# Fitting a minibinder to TsaE

The surface this binder covers on TsaE, the bacterial tRNA threonylcarbamoyladenosine biosynthesis protein, spans helices and loops, with glutamates around a leucine, a tyrosine and a phenylalanine. Every structure and binding effect here is computed rather than measured.

Target: MSPITFSVNSINDLSKVAEKIHKLSSYNRIFLFDGEMGSGKTTLIKYIVALFGIKEASSPTFSIINTYLGNKSQSIYHVDCYRIENENEIENIGLLEILYGENLCFIEWPEKIHNFLPNNYVKIDINIENNLRKITIET

Starting binder, 67 residues: NLEEDSESAAREVVAIREQRKEIRRRRAANGDDGEDSEDGKKLKSLRSIQRPLLRLIFRLTIAIKNQ

Structure prediction before any mutation:
Amino acid sequence: MSPITFSVNSINDLSKVAEKIHKLSSYNRIFLFDGEMGSGKTTLIKYIVALFGIKEASSPTFSIINTYLGNKSQSIYHVDCYRIENENEIENIGLLEILYGENLCFIEWPEKIHNFLPNNYVKIDINIENNLRKITIET
Amino acid sequence: NLEEDSESAAREVVAIREQRKEIRRRRAANGDDGEDSEDGKKLKSLRSIQRPLLRLIFRLTIAIKNQ
Repeated sequence: MSPITFSVNSINDLSKVAEKIHKLSSYNRIFLFDGEMGSGKTTLIKYIVALFGIKEASSPTFSIINTYLGNKSQSIYHVDCYRIENENEIENIGLLEILYGENLCFIEWPEKIHNFLPNNYVKIDINIENNLRKITIET
Repeated sequence: NLEEDSESAAREVVAIREQRKEIRRRRAANGDDGEDSEDGKKLKSLRSIQRPLLRLIFRLTIAIKNQ
């Protein structure tokens, strides 16, 4: 599947991106969110998980992993790797069990764990240039 | 070599994941949630195999990085 780029200027634009990712979640488990701090990674994830019936999503920056239960009883992992400082943390928090498991994973700051990622994932890039937000989805 | 061993372990973990998915699908269809059932015991056995493989993948990943 070819990369798809969205220009995001409104909440309606962001909702369209979330709907596309939600549809991709029927065929993909791991979603990587790249972007600078403040680029909108957590906000986009909130819109995505809302489509699973989850109303109170927040950044798991301190907990590293939040687990949500979707309205079809599916488990959804929201991972923020920003605070991971050494590789032993990856083992201690059980992250490999999540990455190699059966459930959806929405991962912020994935470069911190790049060497541990399974082969198949969807990459979402949030880029802000000249006050324009572009979101690219690559499978 | 280390890369081949890591890839092999990852393939085994994926295979275990697929087996667990099928067992869970079967249990849901039958209304079975007991740990002492045959499927419950099989899930527990697969989990016990999966954990050492994940630890192996972790160690191999670090070893490859440090080469």

Two binder helices face this surface. Each round makes substitutions in the working design, the best binder so far.

## Threonine 61 to asparagine

Suppose we change threonine 61 to asparagine: which way does predicted binding move? Downward, most likely. Thr61, on the second helix, rests against target Asn115 and Phe116. With asparagine the binder cannot be placed confidently, perhaps because a more polar, differently shaped side chain suits that ring poorly.

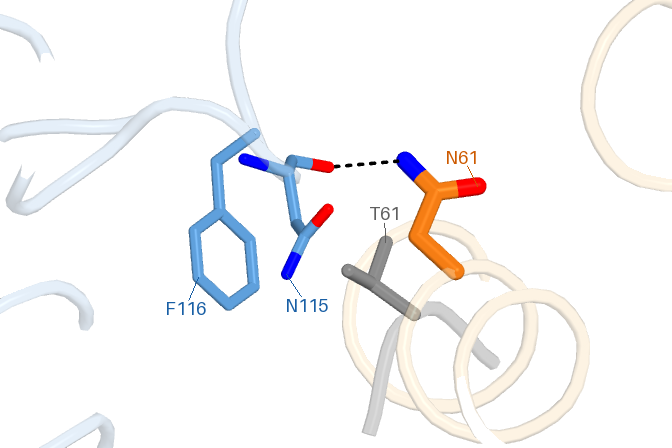
Threonine 61 to asparagine beside target Asn115 and Phe116, with the old side chain gray, the new orange and target residues blue. In every panel, a dashed line is a polar contact in that particular model; the description keeps to bonds found in a majority of the models.

## Arginine 55 to histidine, threonine 61 to phenylalanine, lysine 65 to histidine

What do these three substitutions do to recognition? It is predicted to suffer. Binder Arg55 and Lys65 form salt bridges with target Glu91 and Glu87, which short, mostly neutral histidines may not sustain, and phenylalanine may crowd target Phe116. The variant's placement is uncertain, and the causes cannot be separated.

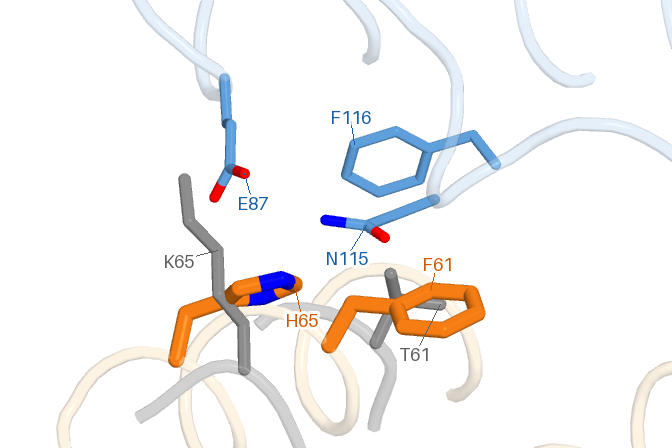
Threonine 61 to phenylalanine and lysine 65 to histidine, with target Glu87, Asn115 and Phe116.

## Valine 13 to isoleucine, arginine 24 to lysine, arginine 51 to leucine

Were the binder to carry these three, how would it fare? Worse than the working design, the prediction says. The original side chains meet target Tyr100, Glu102 and Glu97 respectively, both arginines through salt bridges. No reliable arrangement emerges afterward; leucine's missing charge is one possible cause.

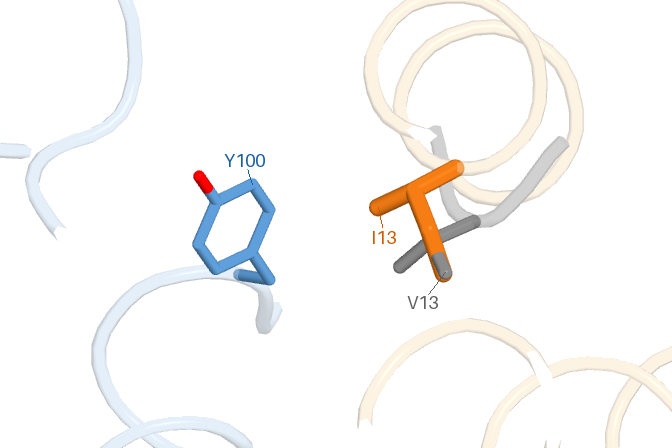
Valine 13 to isoleucine beside target Tyr100.

## Leucine 54 to aspartate, isoleucine 57 to valine

Does this variant show enhanced predicted affinity? No, diminished. Binder Leu54 lies against target Leu96, Glu97 and Tyr100, and binder Ile57 also meets that tyrosine. The new contacts are uncertain, but aspartate plausibly dislikes both nonpolar neighbors and a nearby negative charge, while valine offers less surface.

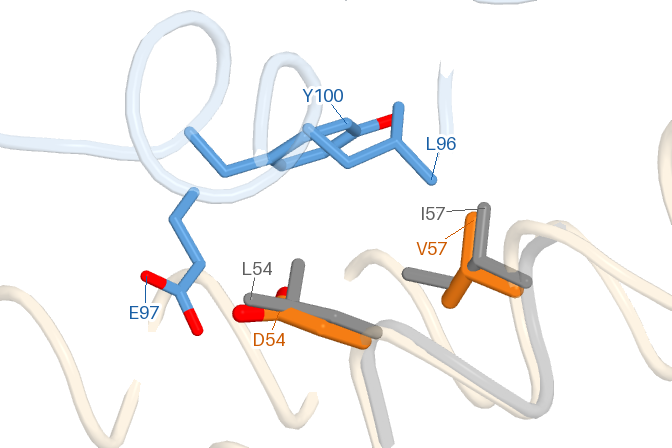
Leucine 54 to aspartate and isoleucine 57 to valine, overlaid on the earlier pose with target Leu96, Glu97 and Tyr100.

## Alanine 10 to leucine, arginine 17 to histidine

Is this pair a gain or a loss for binding? A predicted loss, so the starting design still stands. On the first helix, Ala10 grazes target Tyr100, while Arg17 lies along target Gly101 and Glu102, close to the like-charged Arg29. Histidine might ease that repulsion, yet the variant finds no convincing position.

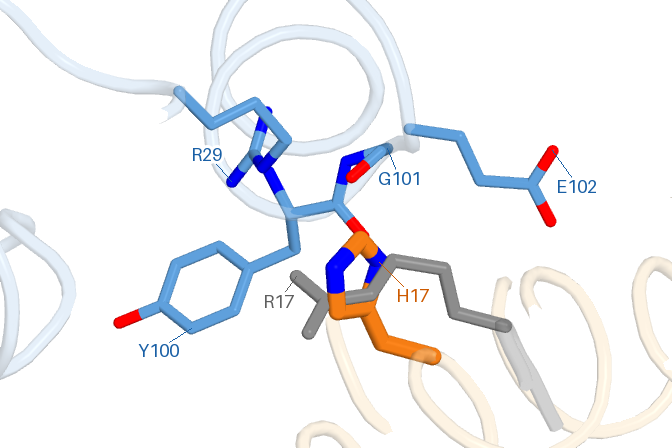
Arginine 17 to histidine, with target Arg29, Tyr100, Gly101 and Glu102.

## Glutamate 3 to arginine, alanine 10 to lysine

If the working design acquires both, where does predicted binding go? Upward, most likely, and both are kept. Binder position 3 makes no lasting contact either way, but Lys10 lies against target Tyr100, probably using its long hydrocarbon stem. Binder Glu7 also gains a hydrogen bond to target Asn119, and binder Arg17 now contacts target Arg29.

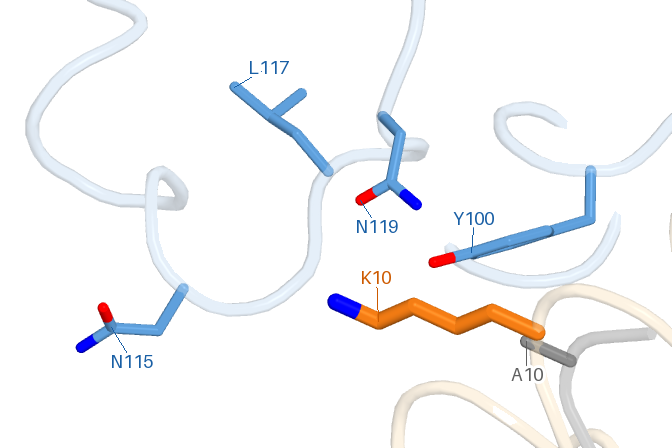
Alanine 10 to lysine, with target Tyr100, Asn115, Leu117 and Asn119.

## Phenylalanine 58 to asparagine

How does asparagine here affect recognition? Modelled recognition suffers badly. Binder Phe58 sits among target Glu87, Glu91, Leu96 and Phe116. A small polar amide presumably cannot fill that space, and the binder's placement becomes unreliable.

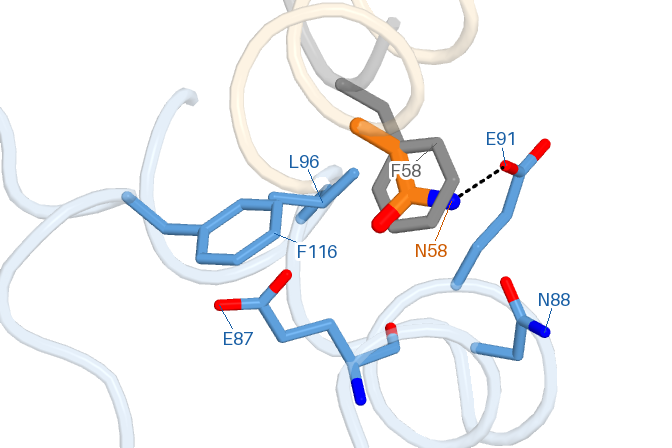
Phenylalanine 58 to asparagine, with target Glu87, Glu91, Leu96 and Phe116.

## Phenylalanine 58 to histidine

How would histidine fare at the same position? Far worse than the working design, by prediction. Again no trustworthy complex emerges. A ring alone seems insufficient: target Leu96 and Phe116 may need a larger, less polar one.

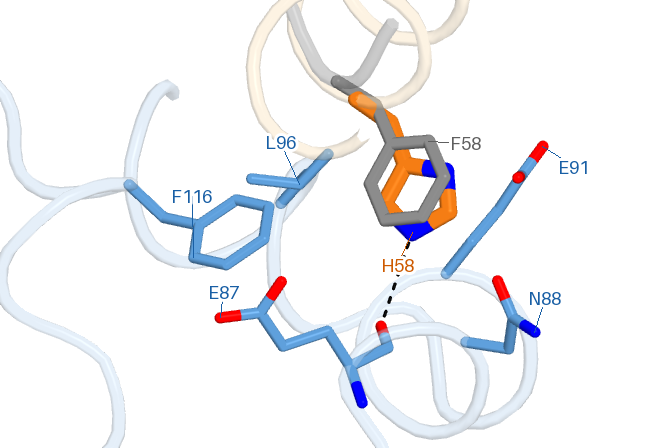
Phenylalanine 58 to histidine, with target Glu87, Glu91, Leu96 and Phe116.

## Arginine 55 to glutamine

Does glutamine enhance computed affinity? No, it diminishes it. In the working design, Arg55 now only brushes target Glu91, as does glutamine. The contacts do not explain the loss, though longer-range attraction to this acidic surface might.

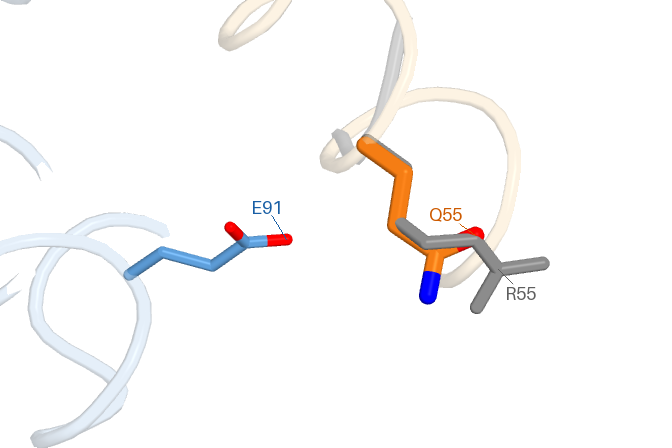
Arginine 55 to glutamine beside target Glu91.

## Lysine 10 to tyrosine, phenylalanine 58 to valine

Would these two bring a gain or a loss? A large predicted loss. Binder Lys10's contact with target Tyr100 and Phe58's broad footing give way to an uncertain arrangement. Earlier rounds cast suspicion on valine, but this one does not isolate it.

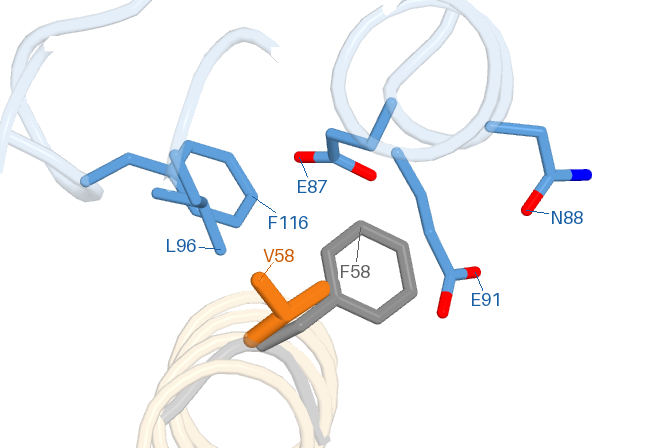
Phenylalanine 58 to valine, overlaid on the earlier pose with target Glu87, Glu91, Leu96 and Phe116.

## Glutamine 50 to tryptophan

Imagine tryptophan at this second-helix position: which way does binding move? Upward in the prediction, and we keep it. Gln50 skims target Tyr100, whereas the broad indole settles against it. Binder Arg17 gains a hydrogen bond to the target's Gly101 backbone, binder Lys21 meets target Glu102, and binder Arg51 regains its salt bridge with target Glu97.

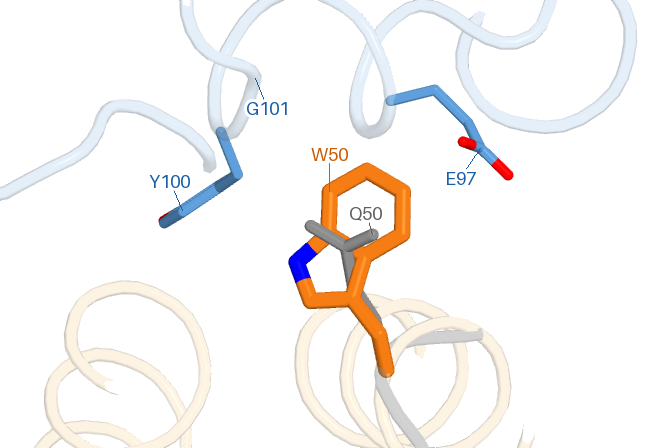
Glutamine 50 to tryptophan, with target Glu97, Tyr100 and Gly101.

## Arginine 3 to glutamate, tryptophan 50 to glutamine

What happens to recognition when both revert? It is expected to suffer. Binder position 3 still has no steady partner, while Gln50 scarcely reaches target Tyr100. The Gly101 hydrogen bond and binder Lys21's contact disappear too, consistent with tryptophan supporting them.

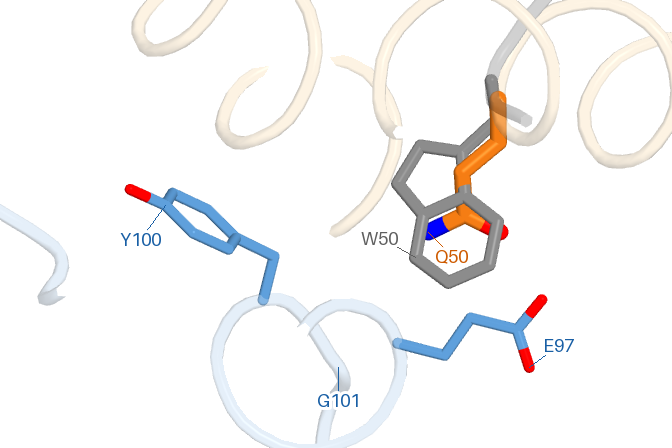
Tryptophan 50 to glutamine, with target Glu97, Tyr100 and Gly101.

## Phenylalanine 58 to methionine, isoleucine 62 to tyrosine

How would a binder carrying this pair compare? It is predicted to fare far worse. Methionine keeps phenylalanine's neighbors and tyrosine still meets target Glu87, so keeping the same partners is apparently not enough. Elsewhere, binder Ile57 shifts from target Tyr100 to Leu96, binder Val14 reaches Tyr100, and binder Lys65 stops resting against Glu87.

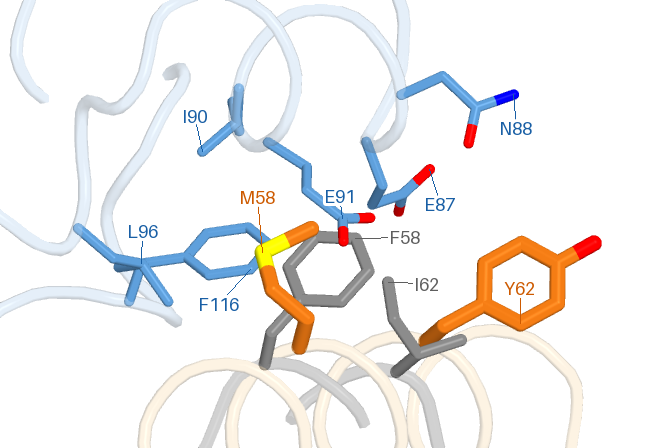
Phenylalanine 58 to methionine and isoleucine 62 to tyrosine, with target Glu87, Glu91, Leu96 and Phe116.

## Valine 13 to methionine, tryptophan 50 to tyrosine

Is modelled affinity enhanced here? No, diminished. Met13 keeps valine's contact with target Tyr100, but Tyr50 leaves that ring for target Glu97, touching it and hydrogen bonding to its backbone. Binder Arg17 loses its bond to target Gly101. Uncovering Tyr100 may be the cost, though methionine could contribute.

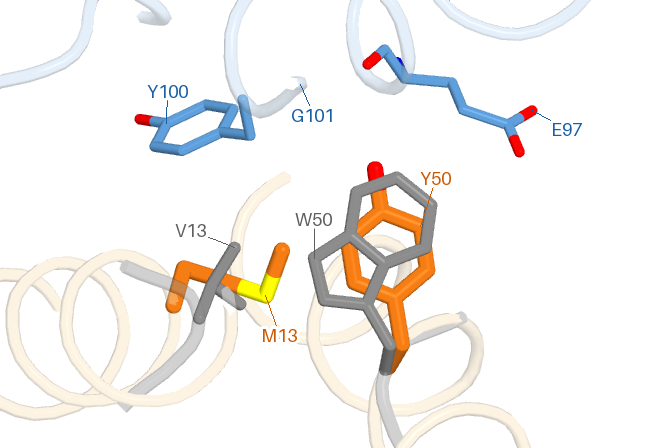
Tryptophan 50 to tyrosine and valine 13 to methionine, with target Glu97, Tyr100 and Gly101.

## Threonine 61 to valine

Is valine a gain or a loss? A predicted gain, which we carry forward. Its target partners remain Asn115 and Phe116. Valine keeps threonine's branched shape with a methyl replacing the hydroxyl. A preference for compact, nonpolar side chains would also fit the asparagine and phenylalanine rounds.

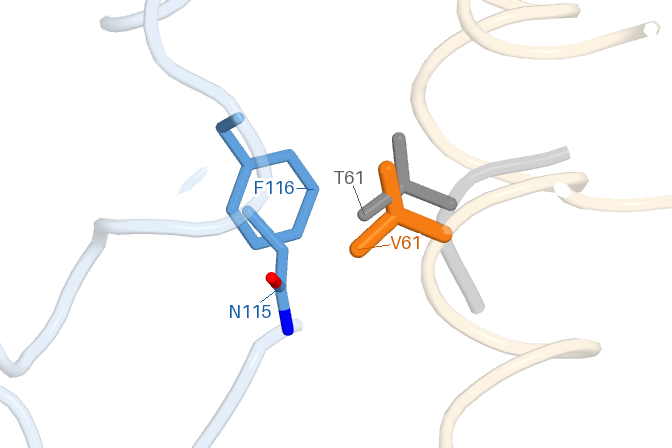
Threonine 61 to valine beside target Asn115 and Phe116.

## Arginine 3 to glutamine

If glutamine takes this position, where does predicted binding move? Probably nowhere, so arginine stays. Neither holds a target contact. This hints that Lys10 drove their earlier joint gain, although removing the binder's Glu3 may also have helped.

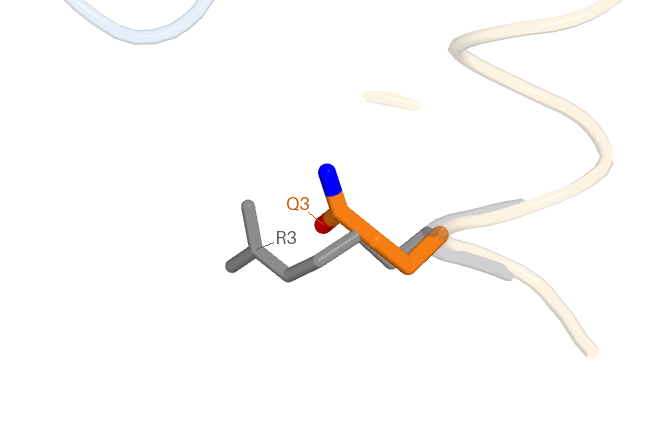
Arginine 3 to glutamine, with no target residue near enough to draw.

## Aspartate 5 to alanine, valine 14 to isoleucine, arginine 47 to tyrosine

How does recognition respond to these three? It is predicted to improve, and all are kept. Binder position 5 has no steady contact before or after. Ile14 meets target Tyr100 as valine does, with an extra carbon, and Tyr47 grazes target Glu97 where arginine has no lasting partner. Snugger packing is plausible, but no single substitution can take the credit.

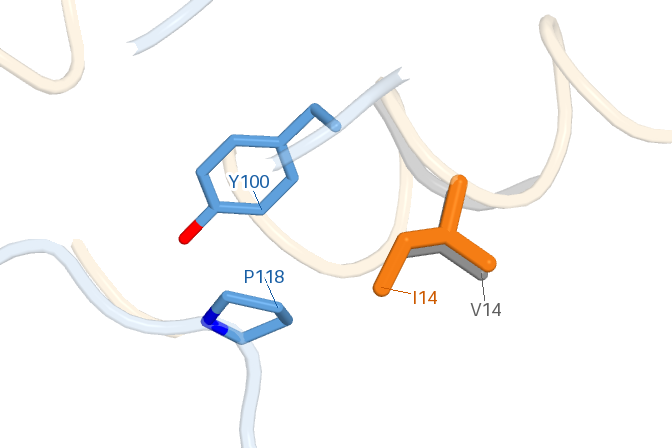
Valine 14 to isoleucine beside target Tyr100 and Pro118.

## What does TsaE want from a binder?

This last working design is the best overall, with a confidently modelled interface and predicted binding far better than at the start.

Final binder: NLREASESAKREVIAIREQRKEIRRRRAANGDDGEDSEDGKKLKSLYSIWRPLLRLIFRLVIAIKNQ

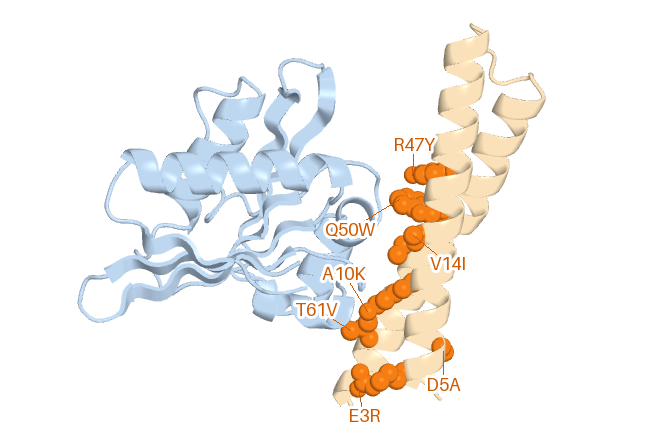
The final complex, target pale blue and binder pale orange, with side chains that differ from the start as orange spheres.

The predictions favor surrounding target Tyr100 with hydrocarbon, supplied by binder Val13, Ile14, Trp50, Leu54 and the stem of Lys10. Beside target Phe116, they favor phenylalanine at binder position 58 and compact, nonpolar valine at 61.

Around that core, they favor positive side chains: binder Arg24, Arg51 and Lys65 pair with target Glu102, Glu97 and Glu87. Hydrogen bonds link binder Glu7 to target Asn119, Lys10 to the target backbone at Asn115 and Leu117, and Arg17 to it at Gly101.

They disfavor polar residues in the core, removing Arg55's charge, and smaller replacements for Trp50, though several of these lessons come from combined substitutions. Above all, they favor keeping binder Phe58, since every variant lacking it is predicted to fare far worse.